Mutating a helical minibinder against an acyl-CoA transferase

An aspartate on a strand, next to a patch of valines and leucines, marks the binding site on this acyl-CoA transferase. The starting 79-residue minibinder lays its second helix across the site, while the beginning of its first helix meets a target loop. All structures and binding effects described here are computed, not measured.

Target sequence: MPFQSTAERLLASLHSLLSGAVPPGAKVLRNSILPEKVPAAGVVILRDGDPGPPEVWLSPPGYYFEHRAEIEVVVDGTPAARDAAFDALRLAIGTALAADRTLGGLCDYIAPEAPEPVLLAIDGNEGLKAAVFPVILAYATTDPLL

Starting binder: LLEILQKQIEELRREIERLRRRLARRERRERRRAGPRGRRNGGGASASRPRRRERRQLRRLERKLEFLEQLLKYLEHRQ

The predicted pose of the binder on its target:
């Protein structure tokens, strides 16, 4: 019997990949609320997201998921500093996912989708820069709960 | 600053509500077509695919709303 479901292994592996990829000083969290203080290098929060309804196969039974996870990115700081920190996080995350499209073979593929920016860009130091980077995890299981 | 985010939140809530209403109307139309004698020929699969995509979009928007609400809370307490 596995110690973890397929989904949990994938999400834990994705969380680990992100943690190793981001610049020093950035905080990587999973399913957490946004911290009261955002470090200068930013915060990355992995959301487990939505496995969606599986496609069901017969003979033998199989369950194929296109699981939508989400990577939330938040940076705070002066306009120039937050632009730079945001880009550094985007590049680190994008490069890490491009280098490992299967999480070491744990899934069929990872498909990042177009970033969903949050328009909080404001002149001066009062603004934030934030976005959601959706990620599709494609995998099959022998059972919907495994 | 907070005003901009509050407007984005309001716009997103309206979009979510419009999508919820569209899904509800589509479900009512499908139930009428499936009445006591129900048509099951192919229509179920075609109807399921658009509803599945719309439900995924609804969940996506709802999660985006949660994110914006956390950003608003952060900004309110940063001051």
């Amino acid at each position: 019997m596995p110690f973890q479901s397929t989904a949990e292994r994938l999400l834990a592996s994705l969380h680990s990949l992100l943690s190793g990829a981001v610049p020093p000083g950035a905080k990587v969290l999973r399913n957490s609320i946004l911290p009261e203080k955002v470090p200068a290098a930013g915060v990355v929060i992995l959301r487990d997201g939505d496995p969606g309804p599986p496609e069901v196969w017969l003979s033998p039974p199989g369950y194929y998921f296109e699981h939508r996870a989400e990577i939330e990115v938040v940076v705070d700081g002066t306009p120039a500093a937050r632009d730079a920190a945001f880009d550094a996080l985007r590049l680190a995350i994008g490069t890490a996912l491009a280098a490992d499209r299967t999480l070491g073979g744990l899934c069929d593929y990872i498909a990042p989708e177009a970033p969903e920016p949050v328009l909080l860009a404001i002149d001066g130091n009062e603004g934030l820069k934030a976005a959601v980077f959706p990620v599709i995890l494609a995998y099959a299981t022998t059972d919907p709960l495994l | 600053l907070l005003e901009i985010l509050q407007k984005q939140i309001e716009e997103l809530r309206r979009e979510i509500e419009r999508l919820r209403r569209r899904l509800a109307r589509r479900e009512r139309r499908e139930r009428r077509r499936a009445g006591p004698r129900g048509r099951r020929n192919g229509g179920g699969a075609s109807a399921s695919r658009p509803r599945r995509r719309e439900r995924r979009q609804l969940r996506r928007l709802e999660r985006k709303l949660e994110f914006l609400e956390q950003l608003l809370k952060y900004l309110e307490h940063r001051q």

Each design is compared with the template, the best binder up to that point. Mutations are always in the binder.

Design 1. Gln8Leu/Arg52Asp/Lys64Phe changes a glutamine that grazes target Val118 and Leu119, an arginine resting on target Pro53, and a lysine with no steady partner. The design ranks lower and is set aside. Phe64 gains nonpolar contact with target Val118 and Val132, but Leu8 and Asp52 hold nothing steadily. Binder Arg56 also loses its hydrogen bond to the backbone of target Glu66, and binder Phe67 leaves target Val118. These losses may outweigh the new packing.

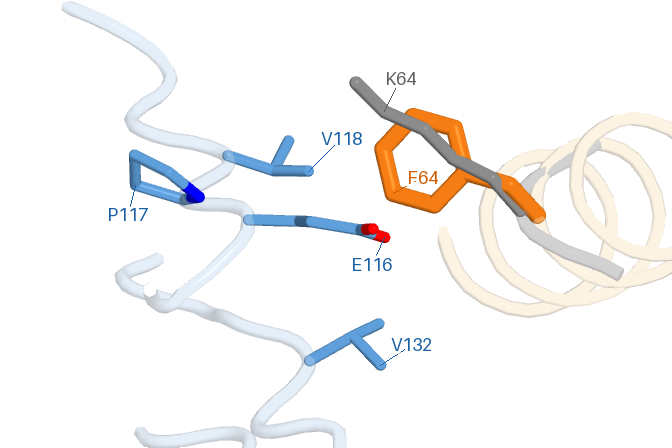
Lys64Phe is shown near target Val118 and Val132, with the old side chain gray, the new one orange and target residues blue. The close-ups each come from a single predicted structure, whose polar contacts are dashed; the text counts only contacts that most of the models share.

Design 2. In Gln8Met/Arg78Tyr, the glutamine lightly touching the target loop is replaced along with an arginine near the end of helix 2. That arginine forms salt bridges with target Asp76 and Glu126 and a hydrogen bond to the Glu126 backbone. The pair is computed to be unfavorable. Met8 is as marginal a contact as the glutamine, and Tyr78 only brushes target Asp76. Removing a positive charge from this acidic corner is the likelier cost.

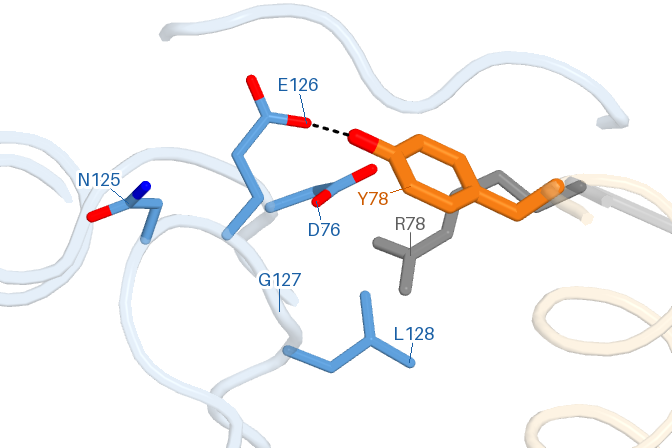
Arg78Tyr is shown with target Asp76 and Glu126.

Design 3. Leu1Ile/Arg59Gly alters the N-terminal leucine, which lies against target Ile122, and a helix 2 arginine paired with target Asp50. The ranking is essentially unchanged, so the template stays. Ile1 shifts to target Glu126, and Gly59 has no lasting contact. Binder Leu71 picks up target Leu119, while binder Arg78 loses its salt bridge to target Glu126. Both lost ion pairs seem dispensable, unless the new packing offsets them.

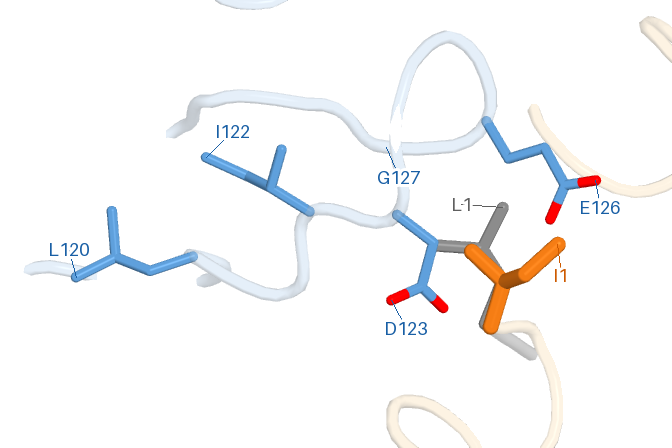
Leu1Ile is shown with target Ile122 and Glu126.

Design 4. Arg60Asp/Arg63Leu/Tyr74Gly acts along helix 2. Binder Arg60 pairs with target Glu116 while lying near the like-charged target Arg68, and binder Arg63 pairs with target Glu70. Binder Tyr74 sits among target Leu34, Glu36, Val38 and Leu128 and hydrogen-bonds to target Asp76. The combination is predicted to destabilize the complex severely. No reliable pose emerges. Losing the salt bridges, removing the ring and placing flexible glycine in a helix could all contribute.

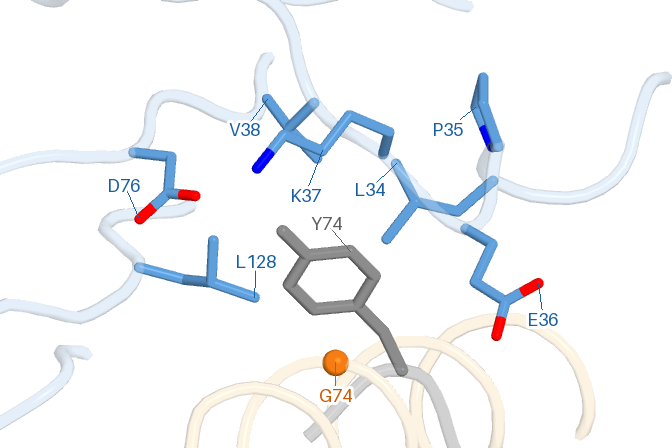
Tyr74Gly is shown with target Leu34, Val38, Asp76 and Leu128.

Design 5. Leu1Tyr/Arg52Met replaces the binder residues lying on target Ile122 and Pro53, respectively. By the score it is level with the template, which is retained. Tyr1 keeps target Ile122 and also reaches Glu126, while Met52 keeps target Pro53. Methionine can plausibly stand in for the aliphatic stem of arginine, so the charge appears unnecessary here.

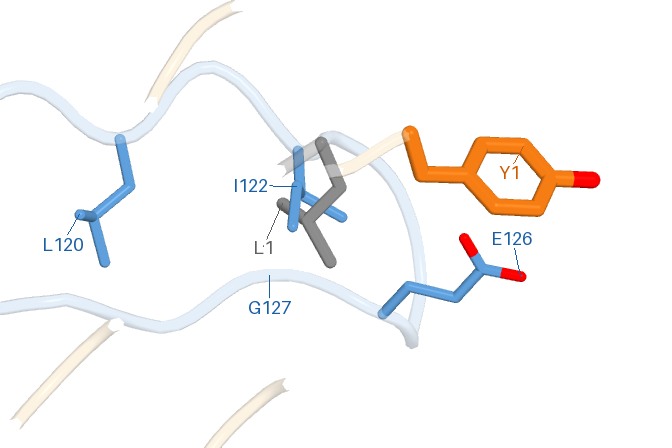
Leu1Tyr is shown with target Ile122 and Glu126.

Design 6. Tyr74Phe/Arg78Val changes both binder residues that engage target Asp76, the tyrosine by a hydrogen bond and the arginine by a salt bridge. This design ranks far lower. It cannot be placed on the target with confidence. Phenylalanine preserves the ring but lacks the hydroxyl, and valine is short and uncharged. Leaving the target carboxylate without either partner is a plausible cause, though neither mutation is tested alone.

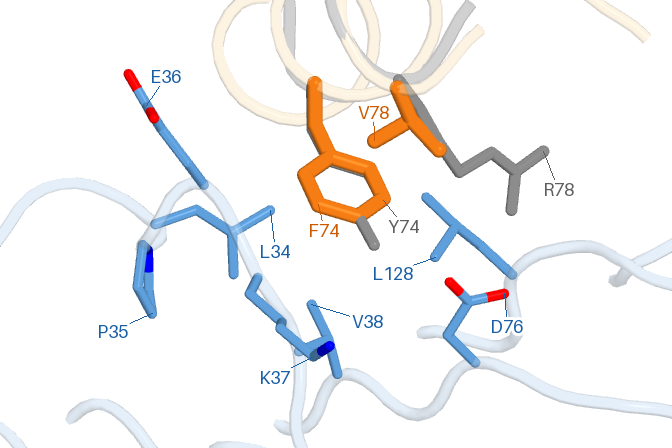
Tyr74Phe/Arg78Val is shown with target Leu34, Asp76 and Leu128.

Design 7. Leu1Ile/Phe67Ile/Tyr74Pro changes the leucine on target Ile122, the tyrosine bonded to target Asp76, and a phenylalanine spread over target Glu72, Val74, Val118, Ala130 and Val132. The result is greatly inferior by the score, and the pose is uncertain. Leu1Ile was tolerated in design 3, which points to the aromatic positions. Isoleucine covers less surface than a phenyl ring, and proline both removes the tyrosine's contacts and tends to break a helix.

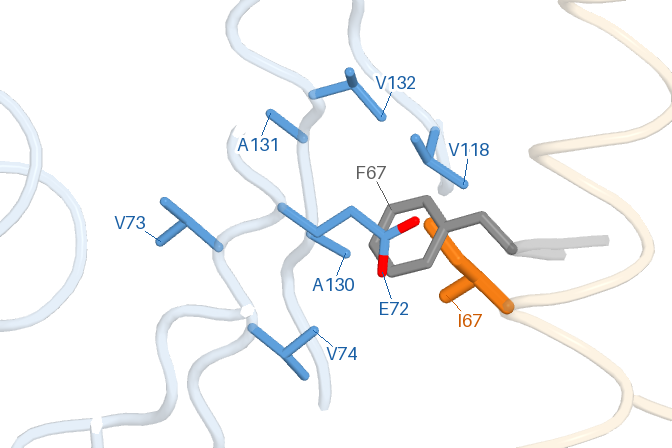
Phe67Ile is shown with target Val74, Val118, Ala130 and Val132.

Design 8. Ile4Gln/Arg52Asp/Lys64Phe replaces a helix 1 isoleucine touching target Ile122, the arginine on target Pro53, and the unengaged lysine. It is predicted to stabilize the complex and becomes the template. Gln4 lies against target Ala121 and hydrogen-bonds to its backbone. Phe64 again covers target Val118 and Val132, and Asp52 has no steady partner. Design 1 shares those last two mutations, so the different outcome traces to gaining Gln4, keeping Gln8, or both. The target loop's backbone appears to suit amide side chains.

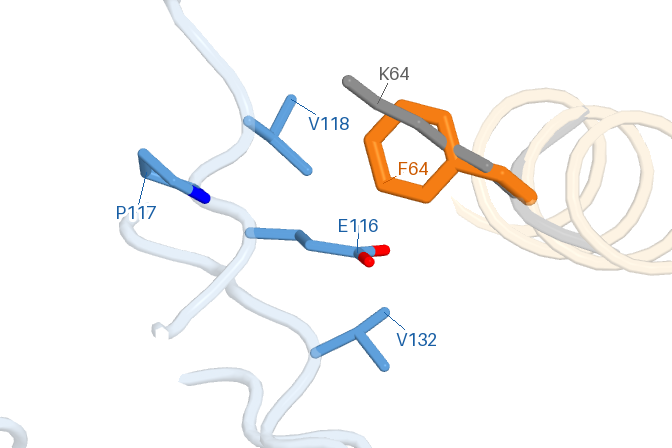
Lys64Phe is shown with target Val118 and Val132.

Design 9. Leu1Val/Tyr74His/His77Asn changes a leucine now only skimming target Ile122, the tyrosine bonded to target Asp76, and a histidine with no regular contact. The set is computed to be strongly unfavorable. Val1 meets target Leu120 and Ala121, and Asn77 stays unengaged. His74 still touches target Leu34, Glu36 and Leu128, but it loses Val38 and Asp76 and bonds to the backbone of target Pro35 instead. Binder Leu71 and Arg78 also lose packing. The shorter ring probably cannot fill the site and reach the carboxylate as tyrosine does.

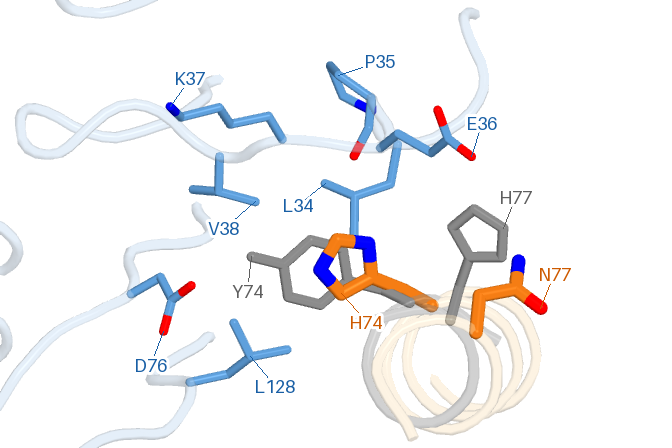
Tyr74His/His77Asn is shown with target Pro35, Val38 and Asp76.

Design 10. Leu1Met/Phe67Ile/Tyr74Gln alters the lightly engaged N-terminus, the phenylalanine on the patch around target Val74 and Ala130, and the tyrosine between target Leu34 and Leu128. It ranks far below the template, with no dependable binding mode. Glutamine can donate a hydrogen bond but has no broad, flat face. As in design 7, losing both rings probably explains the result, and their shares cannot be separated.

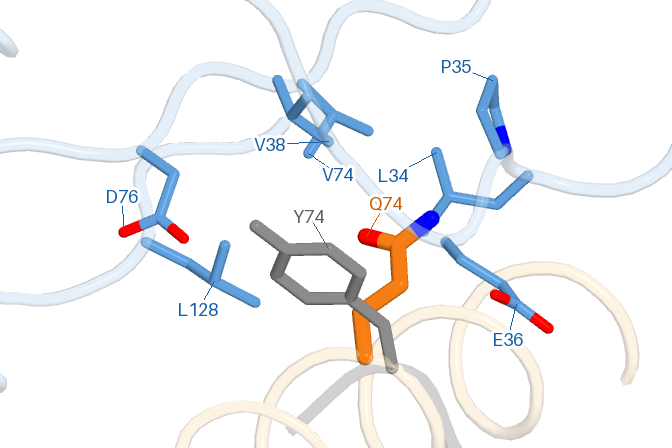
Tyr74Gln, with the variant laid onto the earlier design's pose, is shown near target Leu34, Asp76 and Leu128.

Design 11. In Gln6Lys/Gln70Ser/Arg78His, the first glutamine has no steady contact, while the second hydrogen-bonds to target Arg47 and the backbone of target Leu34. The arginine pairs with target Asp76. The design is inferior by the score and is dropped. Lys6 remains free, and Ser70 makes only slight contact with target Leu34, apparently too short for either bond. His78 turns to target Glu36, bonding to its backbone, and the salt bridge disappears. Either polar loss could account for the decline.

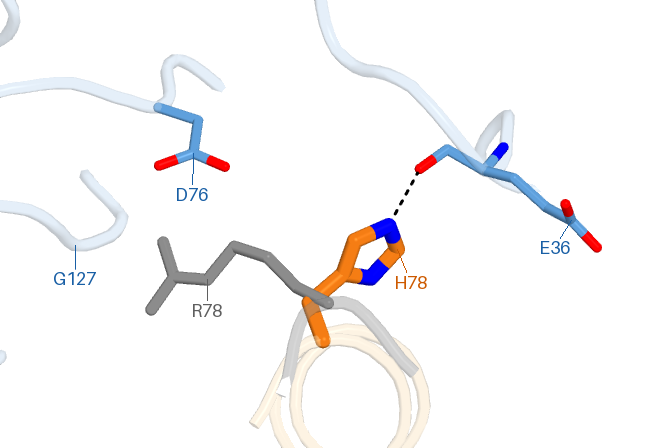
Arg78His is shown with target Glu36 and Asp76.

Design 12. Arg29Asp/Leu68Lys changes a helix 1 arginine with no steady target contact and a helix 2 leucine resting on target Val118. The design ranks higher and is carried forward as the template. Asp29 is also unengaged, and binder Lys68 still lies on target Val118, presumably through its methylene chain. The contacts do not explain the gain. A better charge balance within the arginine-rich binder is one possibility.

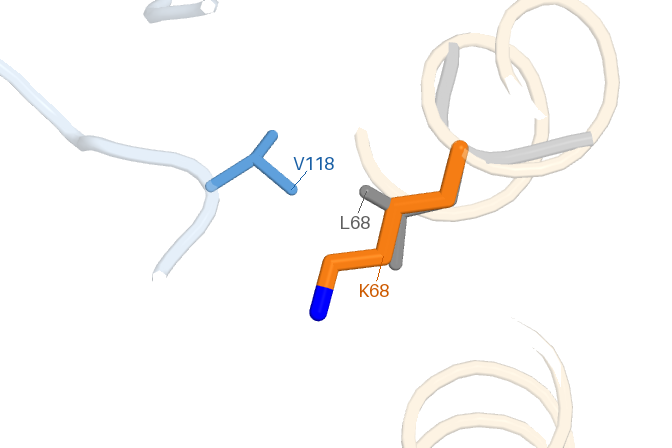
Leu68Lys is shown with target Val118.

Design 13. Gln4Tyr/Gln70Val/Leu71Val replaces the glutamines that bond to target Ala121 and to target Leu34 and Arg47, plus a leucine seated on target Val74, Val118, Leu128 and Ala130. A large destabilization of the complex is predicted. No trustworthy pose is found. Valine cannot make side-chain hydrogen bonds, reaches less far than leucine and is less suited to a helix, while tyrosine may be too bulky for the loop contact. Any of these could matter.

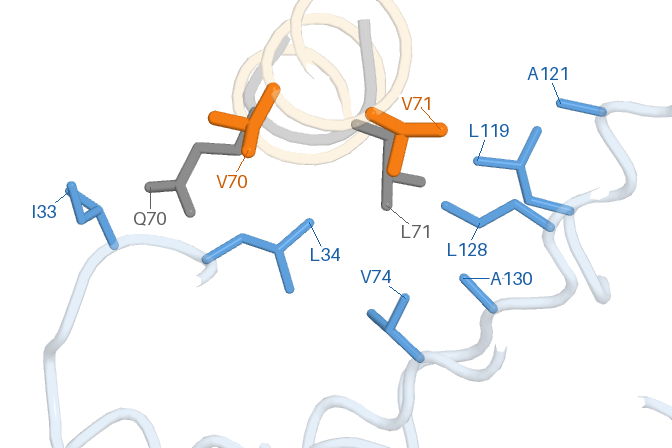
Gln70Val/Leu71Val is shown with target Leu34, Val74, Leu128 and Ala130.

Design 14. Gln4Ala/Arg59Ile/Phe67Trp changes the glutamine bonded to target Ala121, the arginine paired with target Asp50, and the phenylalanine on the target's strands. Together they are computed to be highly unfavorable, and the binder's placement is unresolved. Design 3 tolerated losing Arg59, so suspicion falls mainly on the others. Alanine cannot reproduce the amide's hydrogen bond, and tryptophan may overfill the space that phenylalanine occupies.

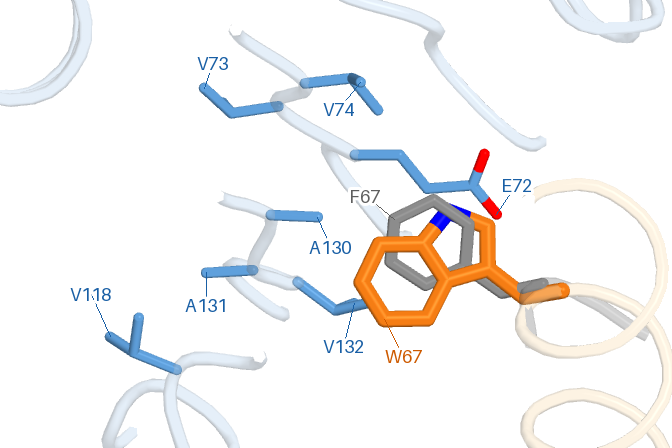
Phe67Trp is shown with target Glu72, Val74, Ala130 and Val132.

Design 15. Leu1Met/Arg56Met/Leu61Arg involves a leucine now on target Leu120, an arginine that pairs with target Asp50 and bonds to the Asp50 and Glu66 backbones, and an unengaged leucine. The predicted stability hardly moves, and the template stands. Met1 adds target Gly127 and Leu128 and a backbone hydrogen bond to target Asp123. Met56 merely rests on target Gly52 and Pro53, Arg61 has no partner, and binder Arg60 loses its salt bridge to target Glu116. Gains may balance losses, or these peripheral contacts may count for little.

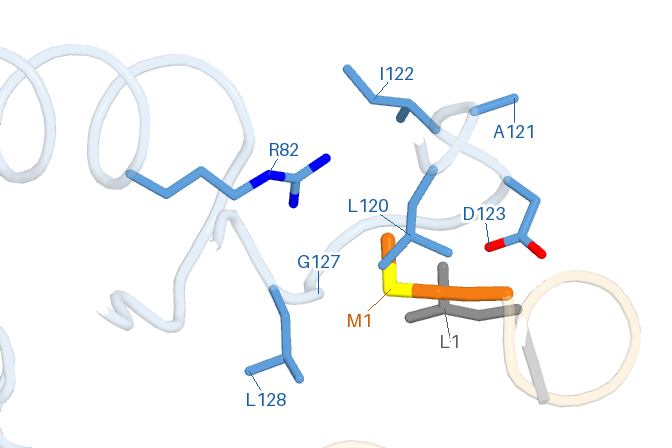
Leu1Met is shown with target Leu120, Asp123, Gly127 and Leu128.

Design 16. Glu17Ala/Arg39Pro/Arg49Lys changes residues in helix 1, the connecting loop and helix 2, none in steady contact with the target. The design ranks about the same and is not adopted. The replacements make no lasting contacts either, which fits positions outside the interface.

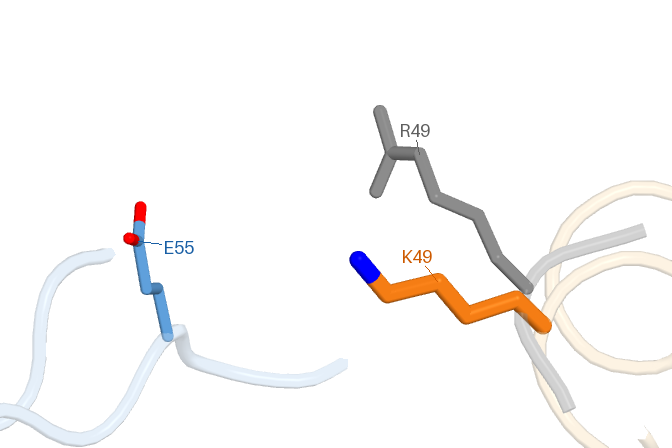
Arg49Lys is shown with target Glu55.

Design 17. Leu1Met/Gln8Leu replaces the leucine on target Leu120 and a glutamine that, in this template, hydrogen-bonds to the backbone of target Leu119. The pair is predicted to destabilize the complex sharply. Met1 moves to target Glu126, and Leu8 settles on target Leu120 and Ala121, both of which binder Gln4 loses. Since design 15 tolerated Met1, Gln8Leu is the likelier cause. Leucine seems to displace the glutamine contacts with the loop backbone, which may also bear on design 1.

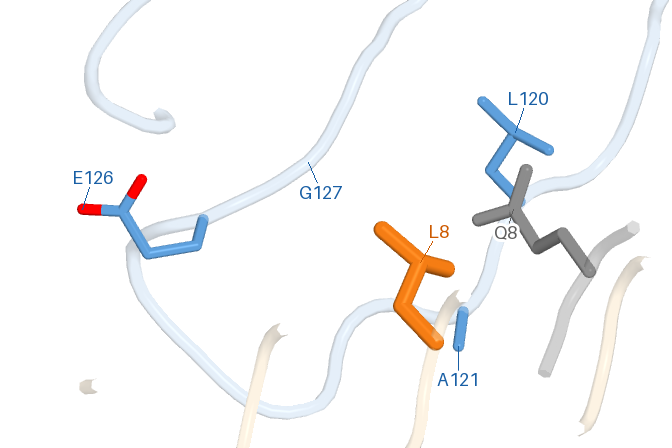
Gln8Leu, with the old binder laid onto the new pose, is shown near target Leu120 and Ala121.

The best binder overall is design 12, which carries Ile4Gln/Arg29Asp/Arg52Asp/Lys64Phe/Leu68Lys. It ranks far higher than the start, and its interface is predicted with confidence.

Final binder: LLEQLQKQIEELRREIERLRRRLARRERDERRRAGPRGRRNGGGASASRPRDRERRQLRRLERFLEFKEQLLKYLEHRQ

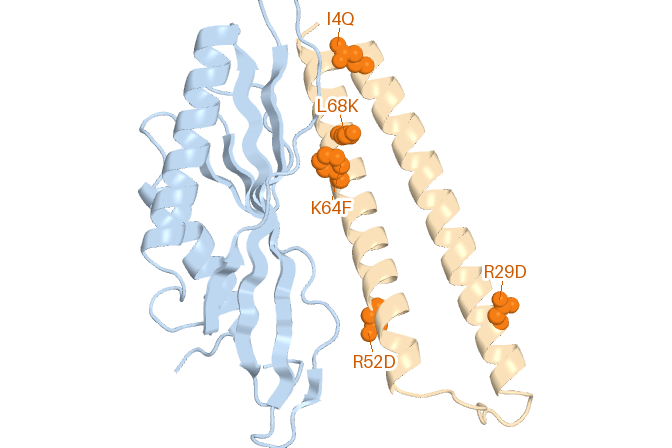
The whole final complex is shown with the target pale blue, the binder pale orange and side chains that differ from the start as orange spheres.

The predictions favor a nonpolar stripe on helix 2, bordered by well-placed polar groups. Binder Phe67 and Leu71 cover the patch around target Val74, Val118 and Ala130, and Phe64 adds contact with target Val118 and Val132. Position 74 favors tyrosine, whose ring fits among target Leu34, Val38 and Leu128 while its hydroxyl reaches target Asp76. Binder Arg78 supplies a positive charge to the same aspartate, and binder Gln70 links target Leu34 and Arg47. On helix 1, glutamines at positions 4 and 8 suit the backbone of target Ala121 and Leu119.

The predictions are more forgiving at binder positions 1, 52, 56 and 59 and away from the interface, and position 68 accepts lysine. They disfavor designs that replace Tyr74, resize Phe67, shorten Gln70 or Leu71, remove the charge at 78, or put a hydrophobic residue at 8. Because every mutation is tested alongside others, these preferences for single positions remain inferences.